Changing a nanobody against molybdopterin-synthase adenylyltransferase

Our target is molybdopterin-synthase adenylyltransferase from Burkholderiales: MKDLEHEASGNVFPGDLRERVSRQMILRELGEKGQAAISSAHFLVIGAGGLGSPAILYLAAAGAGTITVVDADTVSVSNLSRQILHTTSTVNVNKAKSAAIAVERLNPHCRIIPVPEFADAVKLKALVKNVDVILDCTDNLATRIAVSRAAHDAGKPLVFASAVRFSGQLTVFDPSVPESPCFECIFEEDDPGNDVKAAAVGVFSSVTGIVGTLQATEALKIAAGIGSTLCGRMLFIDALNMQFDTIKVKRRKRCPVCGERH

Our starting nanobody, numbered sequentially along its chain, is: DVQLVESGGGLVQPGGSLRLSCAASESIESIAFLAWYRQGPGEQRELVAVIAQDLMKIYADSVKGRFTISRDNAKNMVYLLMSNLRPEDTAVYYCNRLNREPWGQGTQVTVSS

A model of the two together, with the target as the first chain:
Amino acid sequence: MKDLEHEASGNVFPGDLRERVSRQMILRELGEKGQAAISSAHFLVIGAGGLGSPAILYLAAAGAGTITVVDADTVSVSNLSRQILHTTSTVNVNKAKSAAIAVERLNPHCRIIPVPEFADAVKLKALVKNVDVILDCTDNLATRIAVSRAAHDAGKPLVFASAVRFSGQLTVFDPSVPESPCFECIFEEDDPGNDVKAAAVGVFSSVTGIVGTLQATEALKIAAGIGSTLCGRMLFIDALNMQFDTIKVKRRKRCPVCGERH
Amino acid sequence: DVQLVESGGGLVQPGGSLRLSCAASESIESIAFLAWYRQGPGEQRELVAVIAQDLMKIYADSVKGRFTISRDNAKNMVYLLMSNLRPEDTAVYYCNRLNREPWGQGTQVTVSS
């Protein structure tokens, strides 16, 4: 006998997914529609380190449909104080593969695609084509420039952040917004200060947790089409003194990436 | 409370240069963000530049390429090097911990032909 369940197959949230996301789905601003958007979205996360760890975990926990994670590094013991994707059992495993292990354990409904490679311009151009939101969780200027250019050229929203010592910075670059700045509108290309790594100057471990979680929050809002993003504003976090400020940031008319529009 | 005292303003012709200084009463090494603001006649105070503890720098579009912010943690100083000055740069310039009370007296920059 053939099943008569064809007409009843309107379940948008298979298995236990509805229960998993129920606490956020009851939020009026999100609802079933917003949660369904998150559950069908594809997030690209560049970097599975201090920022990437909380970002990937909260995307997965929130019911993200697909996460692609790009990282060429392997897990070391020195990472474990802040890179909560990784554990003692994954030391010497590639960080993108270690992220996949963590996500599969956390939420088996989330499809995780590890890319154990360096995020150069060619790779990024291919990766950004089929994603909805990009998170830059990297710590170096060359990669940030490459990610920003790829996201802009593909017309994809980009959630940028950085964290060192007790401070963090966060914004959204959205090429679909005509007045949105890009990374190079705000930061100078040849500025040595924009290439400072947390490993060189240190970072308070939970600060990457705060900042990476905020990256996930912005990415989820973009995917769900809810609230307002940081596009056109930069969030500054001073975690030592618990001060949070936003400033307005504008598109630069002579920007080499998002340039003059006629 | 860290006190920030601005100096180095003055009268300059269009195309000229000035270097503003900001002396801190205490160590700035642990201060995450330091900034220059300006307020023209009848205008709201606007952000000019920010420098982070990791030396990341952000500039208002109107000054990018002409102004350079820097910080010297050893001397407890913040600087704003202004070049190619224009009449619209005329303002009182303030140094601040990113929009925090109290504000200093500021330093007047006047660009006129």

The structures and binding effects we discuss all come from computation, and none has been measured.

The first candidate combines F33Q in CDR1, L55I in CDR2 and L98D in CDR3, and we predict it will lose a great deal of affinity. In the starting binder, Phe33 rests against the target's Gln169, Phe236, Ile237 and Asp238, Leu98 meets Phe236 and Asp245, and Leu55 only grazes a loop. The variant cannot be placed reliably, but making both neighbors of the target's Phe236 polar is a plausible cause. The start remains our running best.

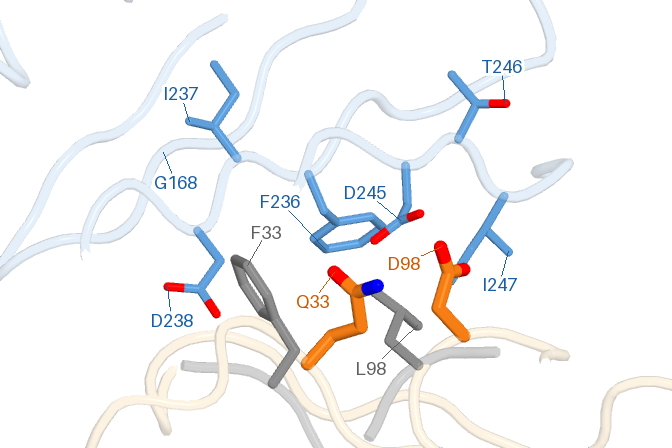
F33Q and L98D near the target's Phe236, Asp238 and Asp245, with old side chains gray, new ones orange and target residues blue. Throughout, dashed lines are the polar contacts of just the one model drawn; the text follows the consensus of the predictions, so the two can differ.

Once F33Y and the CDR2 change D54N are introduced, the predicted interaction stays about as strong. Tyr33 retains the old ring's contacts, reaches the target's Ser167, and hydrogen bonds to Gln169 and the backbone of Gly168 and Ile237. Asn54 adds the target's Val164 to its contact with Val196, while the binder's Leu98 loses Asp245. Burying a polar group costs it its water, which may offset the new bonds. We keep the start.

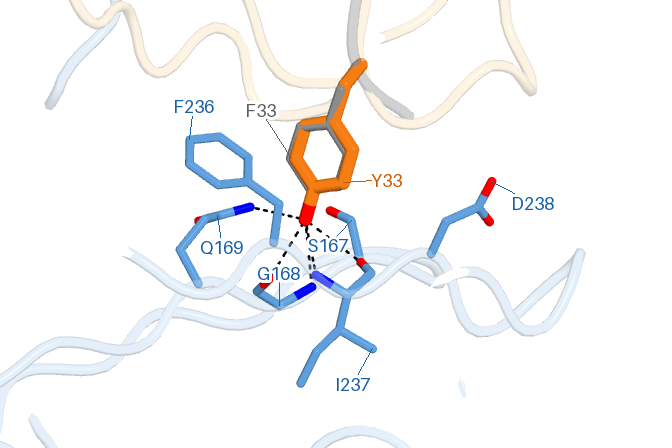
F33Y with the target's Ser167, Gly168, Gln169, Phe236 and Ile237.

For A32G, L55E and N99Y, one change in each CDR, the predicted affinity is down. The binder's Ala32 normally touches the target's Asp238, and glycine gives up that methyl group. Leu55 lies near the target's Asp191, and Asn99 has no consistent partner. With no dependable model of this complex, we cannot say which change matters.

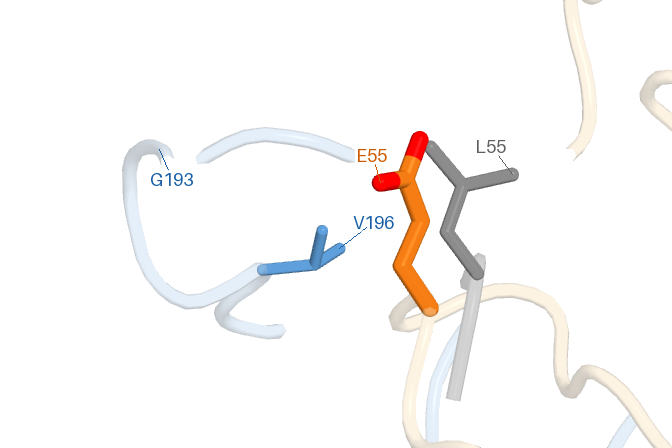
L55E beside the target's Gly193 and Val196.

The affinity of the D54Q, L55T, L98Y variant probably sinks below the running best. Gln54 loses its hold on the target's Val196, though Thr55 takes that up and hydrogen bonds to the Gly193 backbone. Tyr98 leaves the target's Phe236 to lie along Asp245, Thr246 and Ile247, bonding to the Thr246 backbone. The binder's Val50 also leaves Phe236 as Ala52 moves in. The new bonds may not repay this rearranged packing.

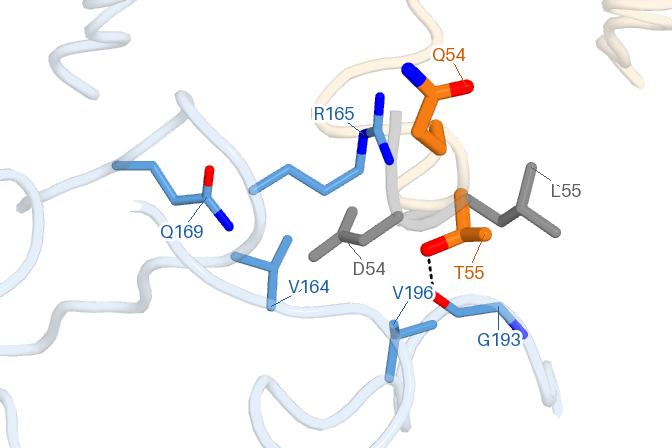
L55T and D54Q near the target's Arg165, Gly193 and Val196.

The binder bearing V50A and I58A, both in CDR2, is expected to stick far worse than the running best. Val50 sits against the target's Phe236, and Ile58 against Ile186, Phe187 and Phe236. No trustworthy pose emerges, but alanine is probably too short to cover this greasy patch.

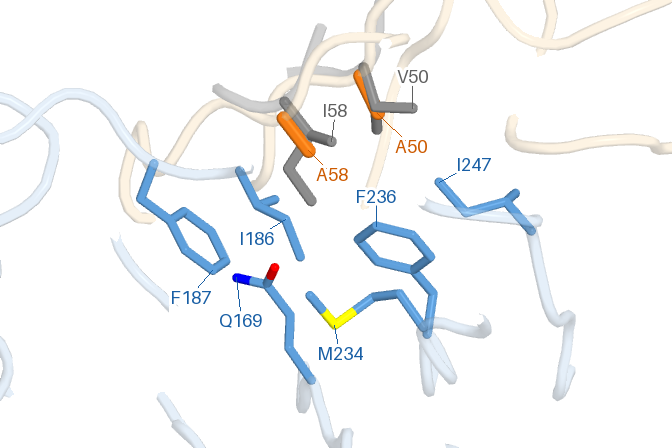
I58A and V50A facing the target's Ile186, Phe187 and Phe236.

Turning to CDR3, we predict the L98D, R100K variant will lose affinity. Asp98 gives up the target's Phe236 and puts a negative charge beside its Asp245. The binder's Arg100 had a salt bridge to Asp245 and a hydrogen bond to Gln243, and Lys100 holds neither despite its positive charge. Repulsion and lost pairing could both contribute.

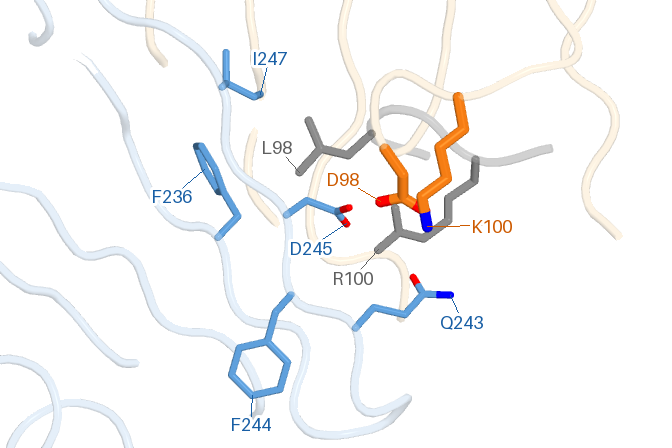
L98D and R100K near the target's Phe236, Gln243 and Asp245.

With S30Y in CDR1 and M56Y and I58W in CDR2, the modelled interaction weakens. Position 30 barely reaches the target either way. The binder's Met56 packs among the target's Phe160, Gln169, Phe187 and Asn194, whereas Tyr56 loses Phe160, gains Ser162 and hydrogen bonds to Arg144. Trp58 abandons the target's Ile186, Phe187 and Phe236 for Ile247 and Val249, which suggests it is too bulky for the original site.

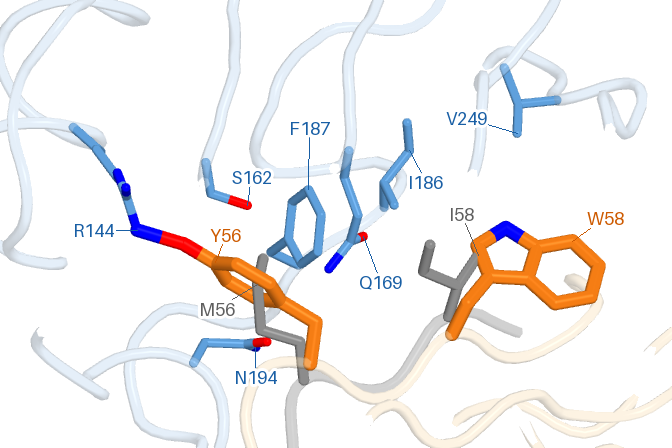
M56Y and I58W with the target's Arg144, Ile186, Phe187 and Val249.

Now take M56Y with L98N and R100T, where predicted affinity is sharply down. The binding arrangement is uncertain, so we reason from what is removed: a flexible chain against the target's Phe160 and Phe187, a leucine on Phe236, and the arginine paired with Asp245. Short polar residues seem poor substitutes for those CDR3 side chains.

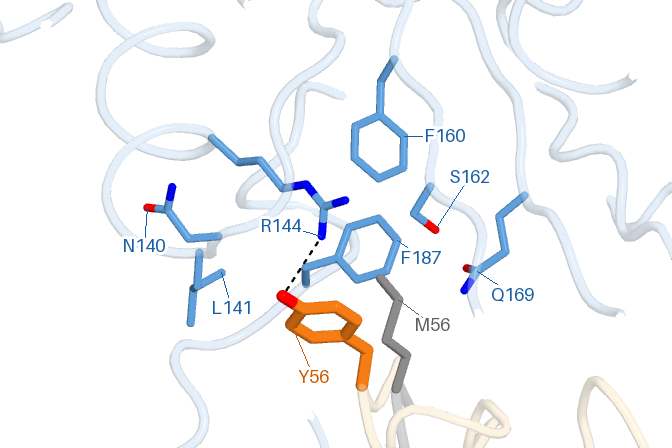
M56Y near the target's Arg144, Phe160 and Phe187.

Combining F33G with the CDR2 changes Q53K and Y59S probably lowers affinity from the running best. Glycine removes the ring that covers the target's Phe236 and Ile237, and lysine brings a positive charge where Gln53 touches the target's Arg165. The binder's Tyr59 has little contact to lose. The first two look unfavorable, though we have no firm pose to check.

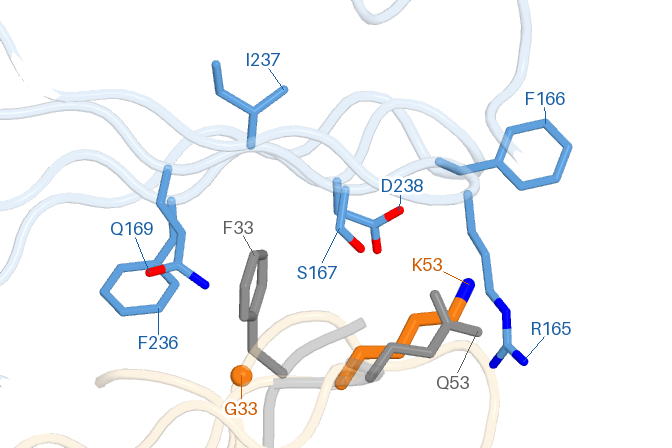
F33G and Q53K with the target's Arg165, Phe236 and Ile237.

The binder carrying F33M, D54A and L98Y is predicted to hold the target less well. Met33 keeps the target's Phe236 and reaches Asp245, but loses Gln169, Ile237 and Asp238. Ala54 scarcely touches Val196, and Tyr98 again trades Phe236 for Ile247. The binder's Glu29 gains a salt bridge to Arg165, yet its Leu47, Val50 and Ile58 all shed hydrophobic contacts, which may count for more.

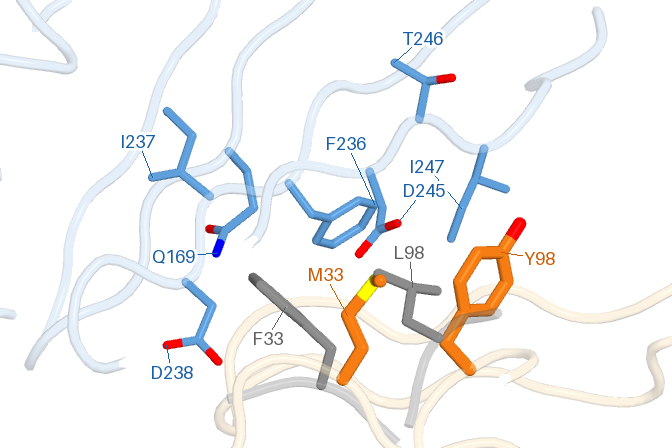
F33M and L98Y near the target's Phe236, Asp245 and Ile247.

Back in CDR2, the A52N, M56Y variant will lose affinity, by our prediction. The binder's Ala52 just brushes the target's Gln169, which Met56 also touches, so enlarging both might crowd that spot. The pose is too uncertain to tell. Tyr56 keeps appearing in weaker candidates, but never as the only change.

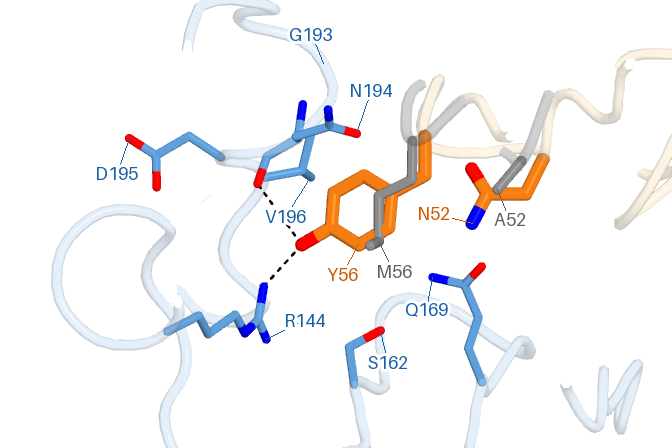
M56Y and A52N near the target's Arg144, Gln169 and Asn194.

Once we introduce E29L in CDR1 with M56L and Y59F in CDR2, the predicted interaction strengthens. Leu29 remains peripheral, and Leu56 keeps the target's Phe187 and Asn194 while releasing Phe160 and Gln169. Phe59 packs against the target's Glu188 and forms a backbone hydrogen bond with Ile186. In the framework, the binder's Lys64 gains a salt bridge to Glu189. Closer pairing along this stretch may explain the gain, though no single change can claim it. This becomes the running best.

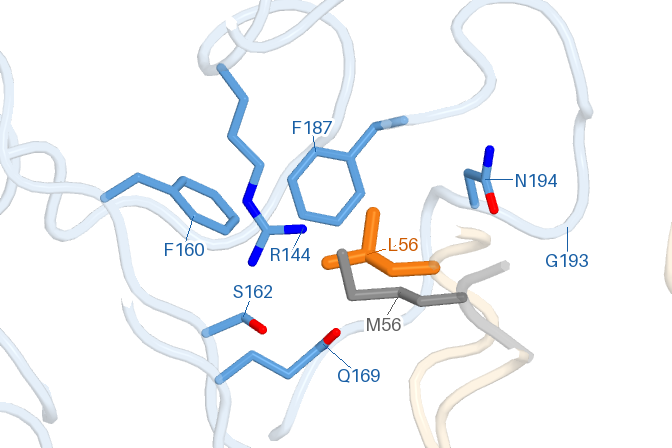
M56L with the target's Phe160, Phe187 and Asn194.

On that new background, F33I with R97E and R100Q in CDR3 sends predicted affinity steeply down. The binder's Phe33 has been spanning the target's Ser167, Gln169, Phe236 and Ile237, Arg100 bonding to Gln243, and Arg97 skimming Asn241. We get no reliable pose. Losing the flat ring could hurt, as could making CDR3 more negative near an acidic strand.

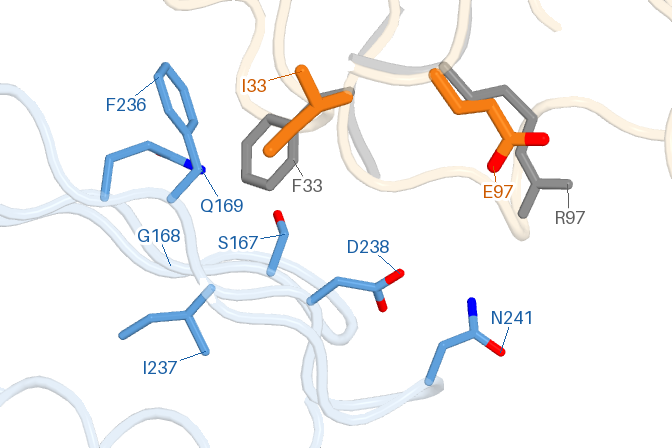
F33I and R97E near the target's Phe236, Ile237 and Asn241.

With L29S, L55D and N99K, affinity probably rises above the running best. Ser29 remains at the margin, and Asp55 keeps the target's Val196 while losing Gly193. Where Asn99 had no steady partner, Lys99 lies against the target's Asp245 and Ile247 and hydrogen bonds to the Thr246 backbone. The binder's Leu98 also gains Ile247 without leaving Phe236. A long, positive side chain plausibly suits this partly greasy, partly acidic strand, although its effect is not isolated. We carry all three changes forward.

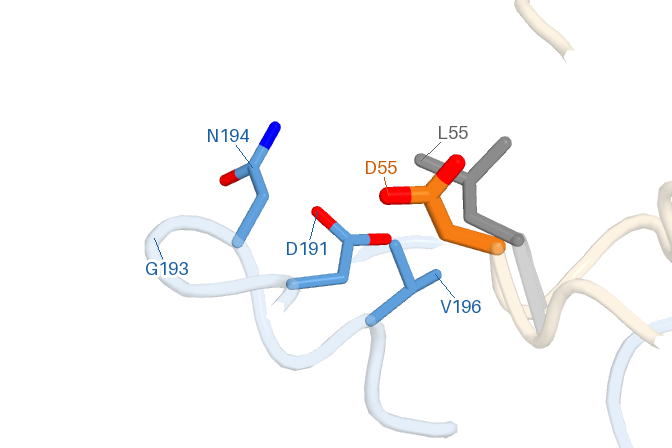
L55D beside the target's Gly193 and Val196.

Add F33Q, A52T and L98Y, and the binder is expected to stick far worse than the running best. Phe33 and Leu98 both cover the target's Phe236, reaching Ile237 and Ile247 respectively, while Ala52 hardly touches Gln169. This complex cannot be modelled with confidence, but a polar residue at 33 and a tyrosine that earlier turned away from Phe236 could leave that ring poorly covered.

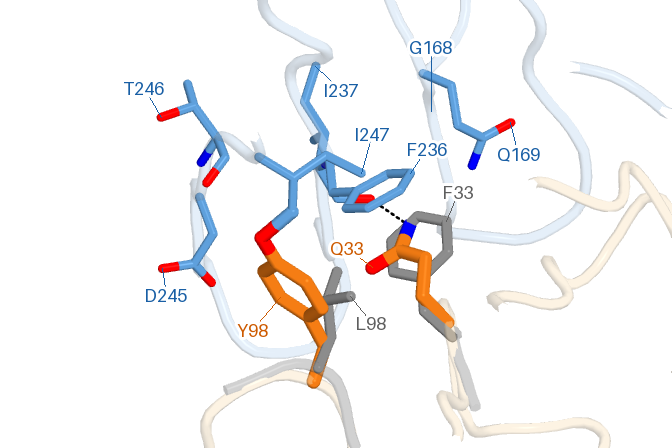
F33Q and L98Y around the target's Phe236, Ile237 and Ile247.

The S29N, V50G, I58P variant is predicted to lose much of its affinity. Asn29 has no regular contact, and Gly50 no longer reaches the target's Phe236. Pro58 keeps Phe187 and Phe236 but loses Met234. The binder's Phe33 also slips from Ser167 and Ile237, and Gln53 loses a hydrogen bond to Ser167. Glycine and proline may both thin the packing and distort the strands flanking CDR2.

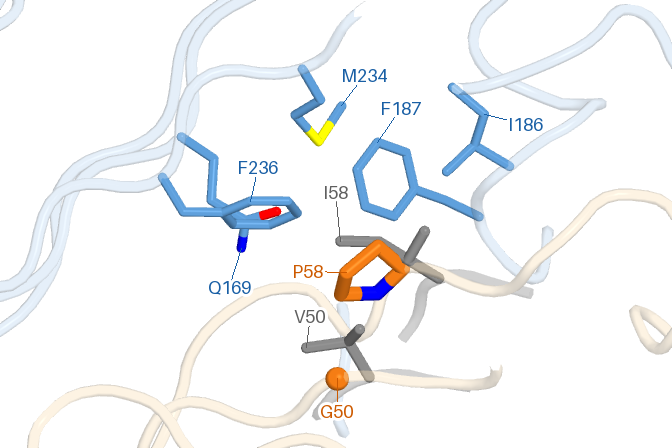
I58P and V50G facing the target's Phe187, Met234 and Phe236.

With the CDR2 changes I58L and F59L, the computed interaction strengthens. Leu58 keeps the target's Phe187 and Met234 and exchanges Phe236 for Ile186. Leu59 stops packing on Glu188 but preserves the backbone bond to Ile186. The binder's Phe33 regains Gln169, and framework Thr68 hydrogen bonds to Glu188. Leucine's different branching may fit the patch better, though the changes are only tried together. Both are kept.

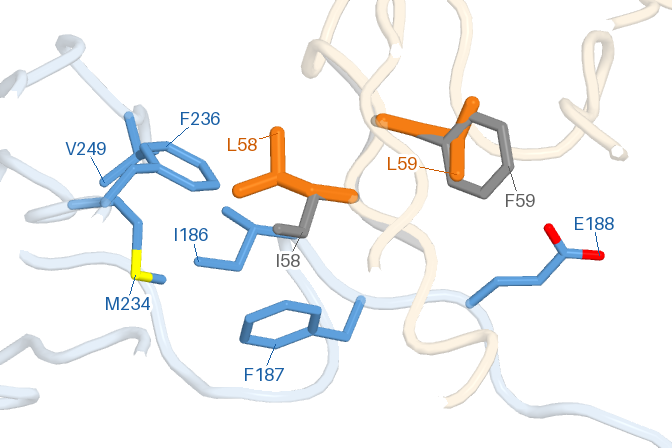
I58L and F59L with the target's Ile186, Phe187, Glu188 and Met234.

That gives us the overall best, with E29S, L55D, M56L, I58L, Y59L and N99K relative to the start. Its interface is confidently modelled and its predicted binding is far better: DVQLVESGGGLVQPGGSLRLSCAASESISSIAFLAWYRQGPGEQRELVAVIAQDDLKLLADSVKGRFTISRDNAKNMVYLLMSNLRPEDTAVYYCNRLKREPWGQGTQVTVSS

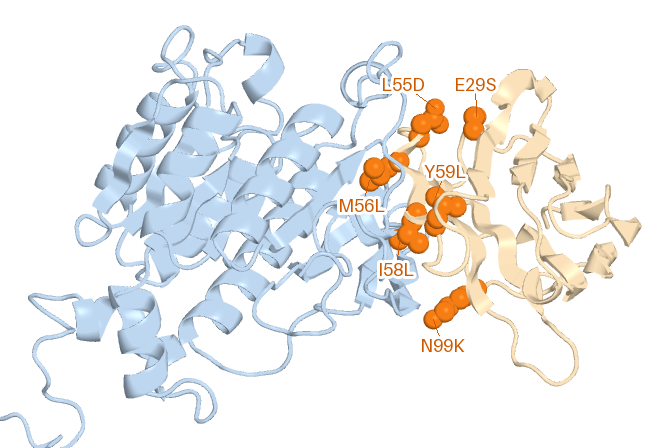
The final complex, with the target pale blue, the binder pale orange and side chains that differ from the start as orange spheres.

So what does this target want? The predictions favor hydrophobic cover for its Phe236 and the neighboring strands, supplied by the binder's Phe33, Val50 and Leu98, with Leu47 on Ile247. An aromatic ring seems to suit position 33, where tyrosine also appears tolerated. They favor medium aliphatic side chains at binder positions 56 and 58, against the target's Phe160, Ile186, Phe187 and Met234.

Around that core, the predictions favor backbone pairing of binder positions 57 and 59 with the target's Glu188 and Ile186, supported by Lys64 and Thr68 at its acidic loop. In CDR3 they favor long, positive side chains, with Lys99 along the target's Asp245 and Ile247 and Arg100 at Gln243. Binder positions 29 and 55 look more permissive.

They disfavor shrinking positions 33, 50 or 58, putting bulky rings at 56, 58 or 98, and bringing negative charge near the target's Asp245. Since every candidate combines changes, these preferences remain inferences, and whether any of these designs really binds is unknown.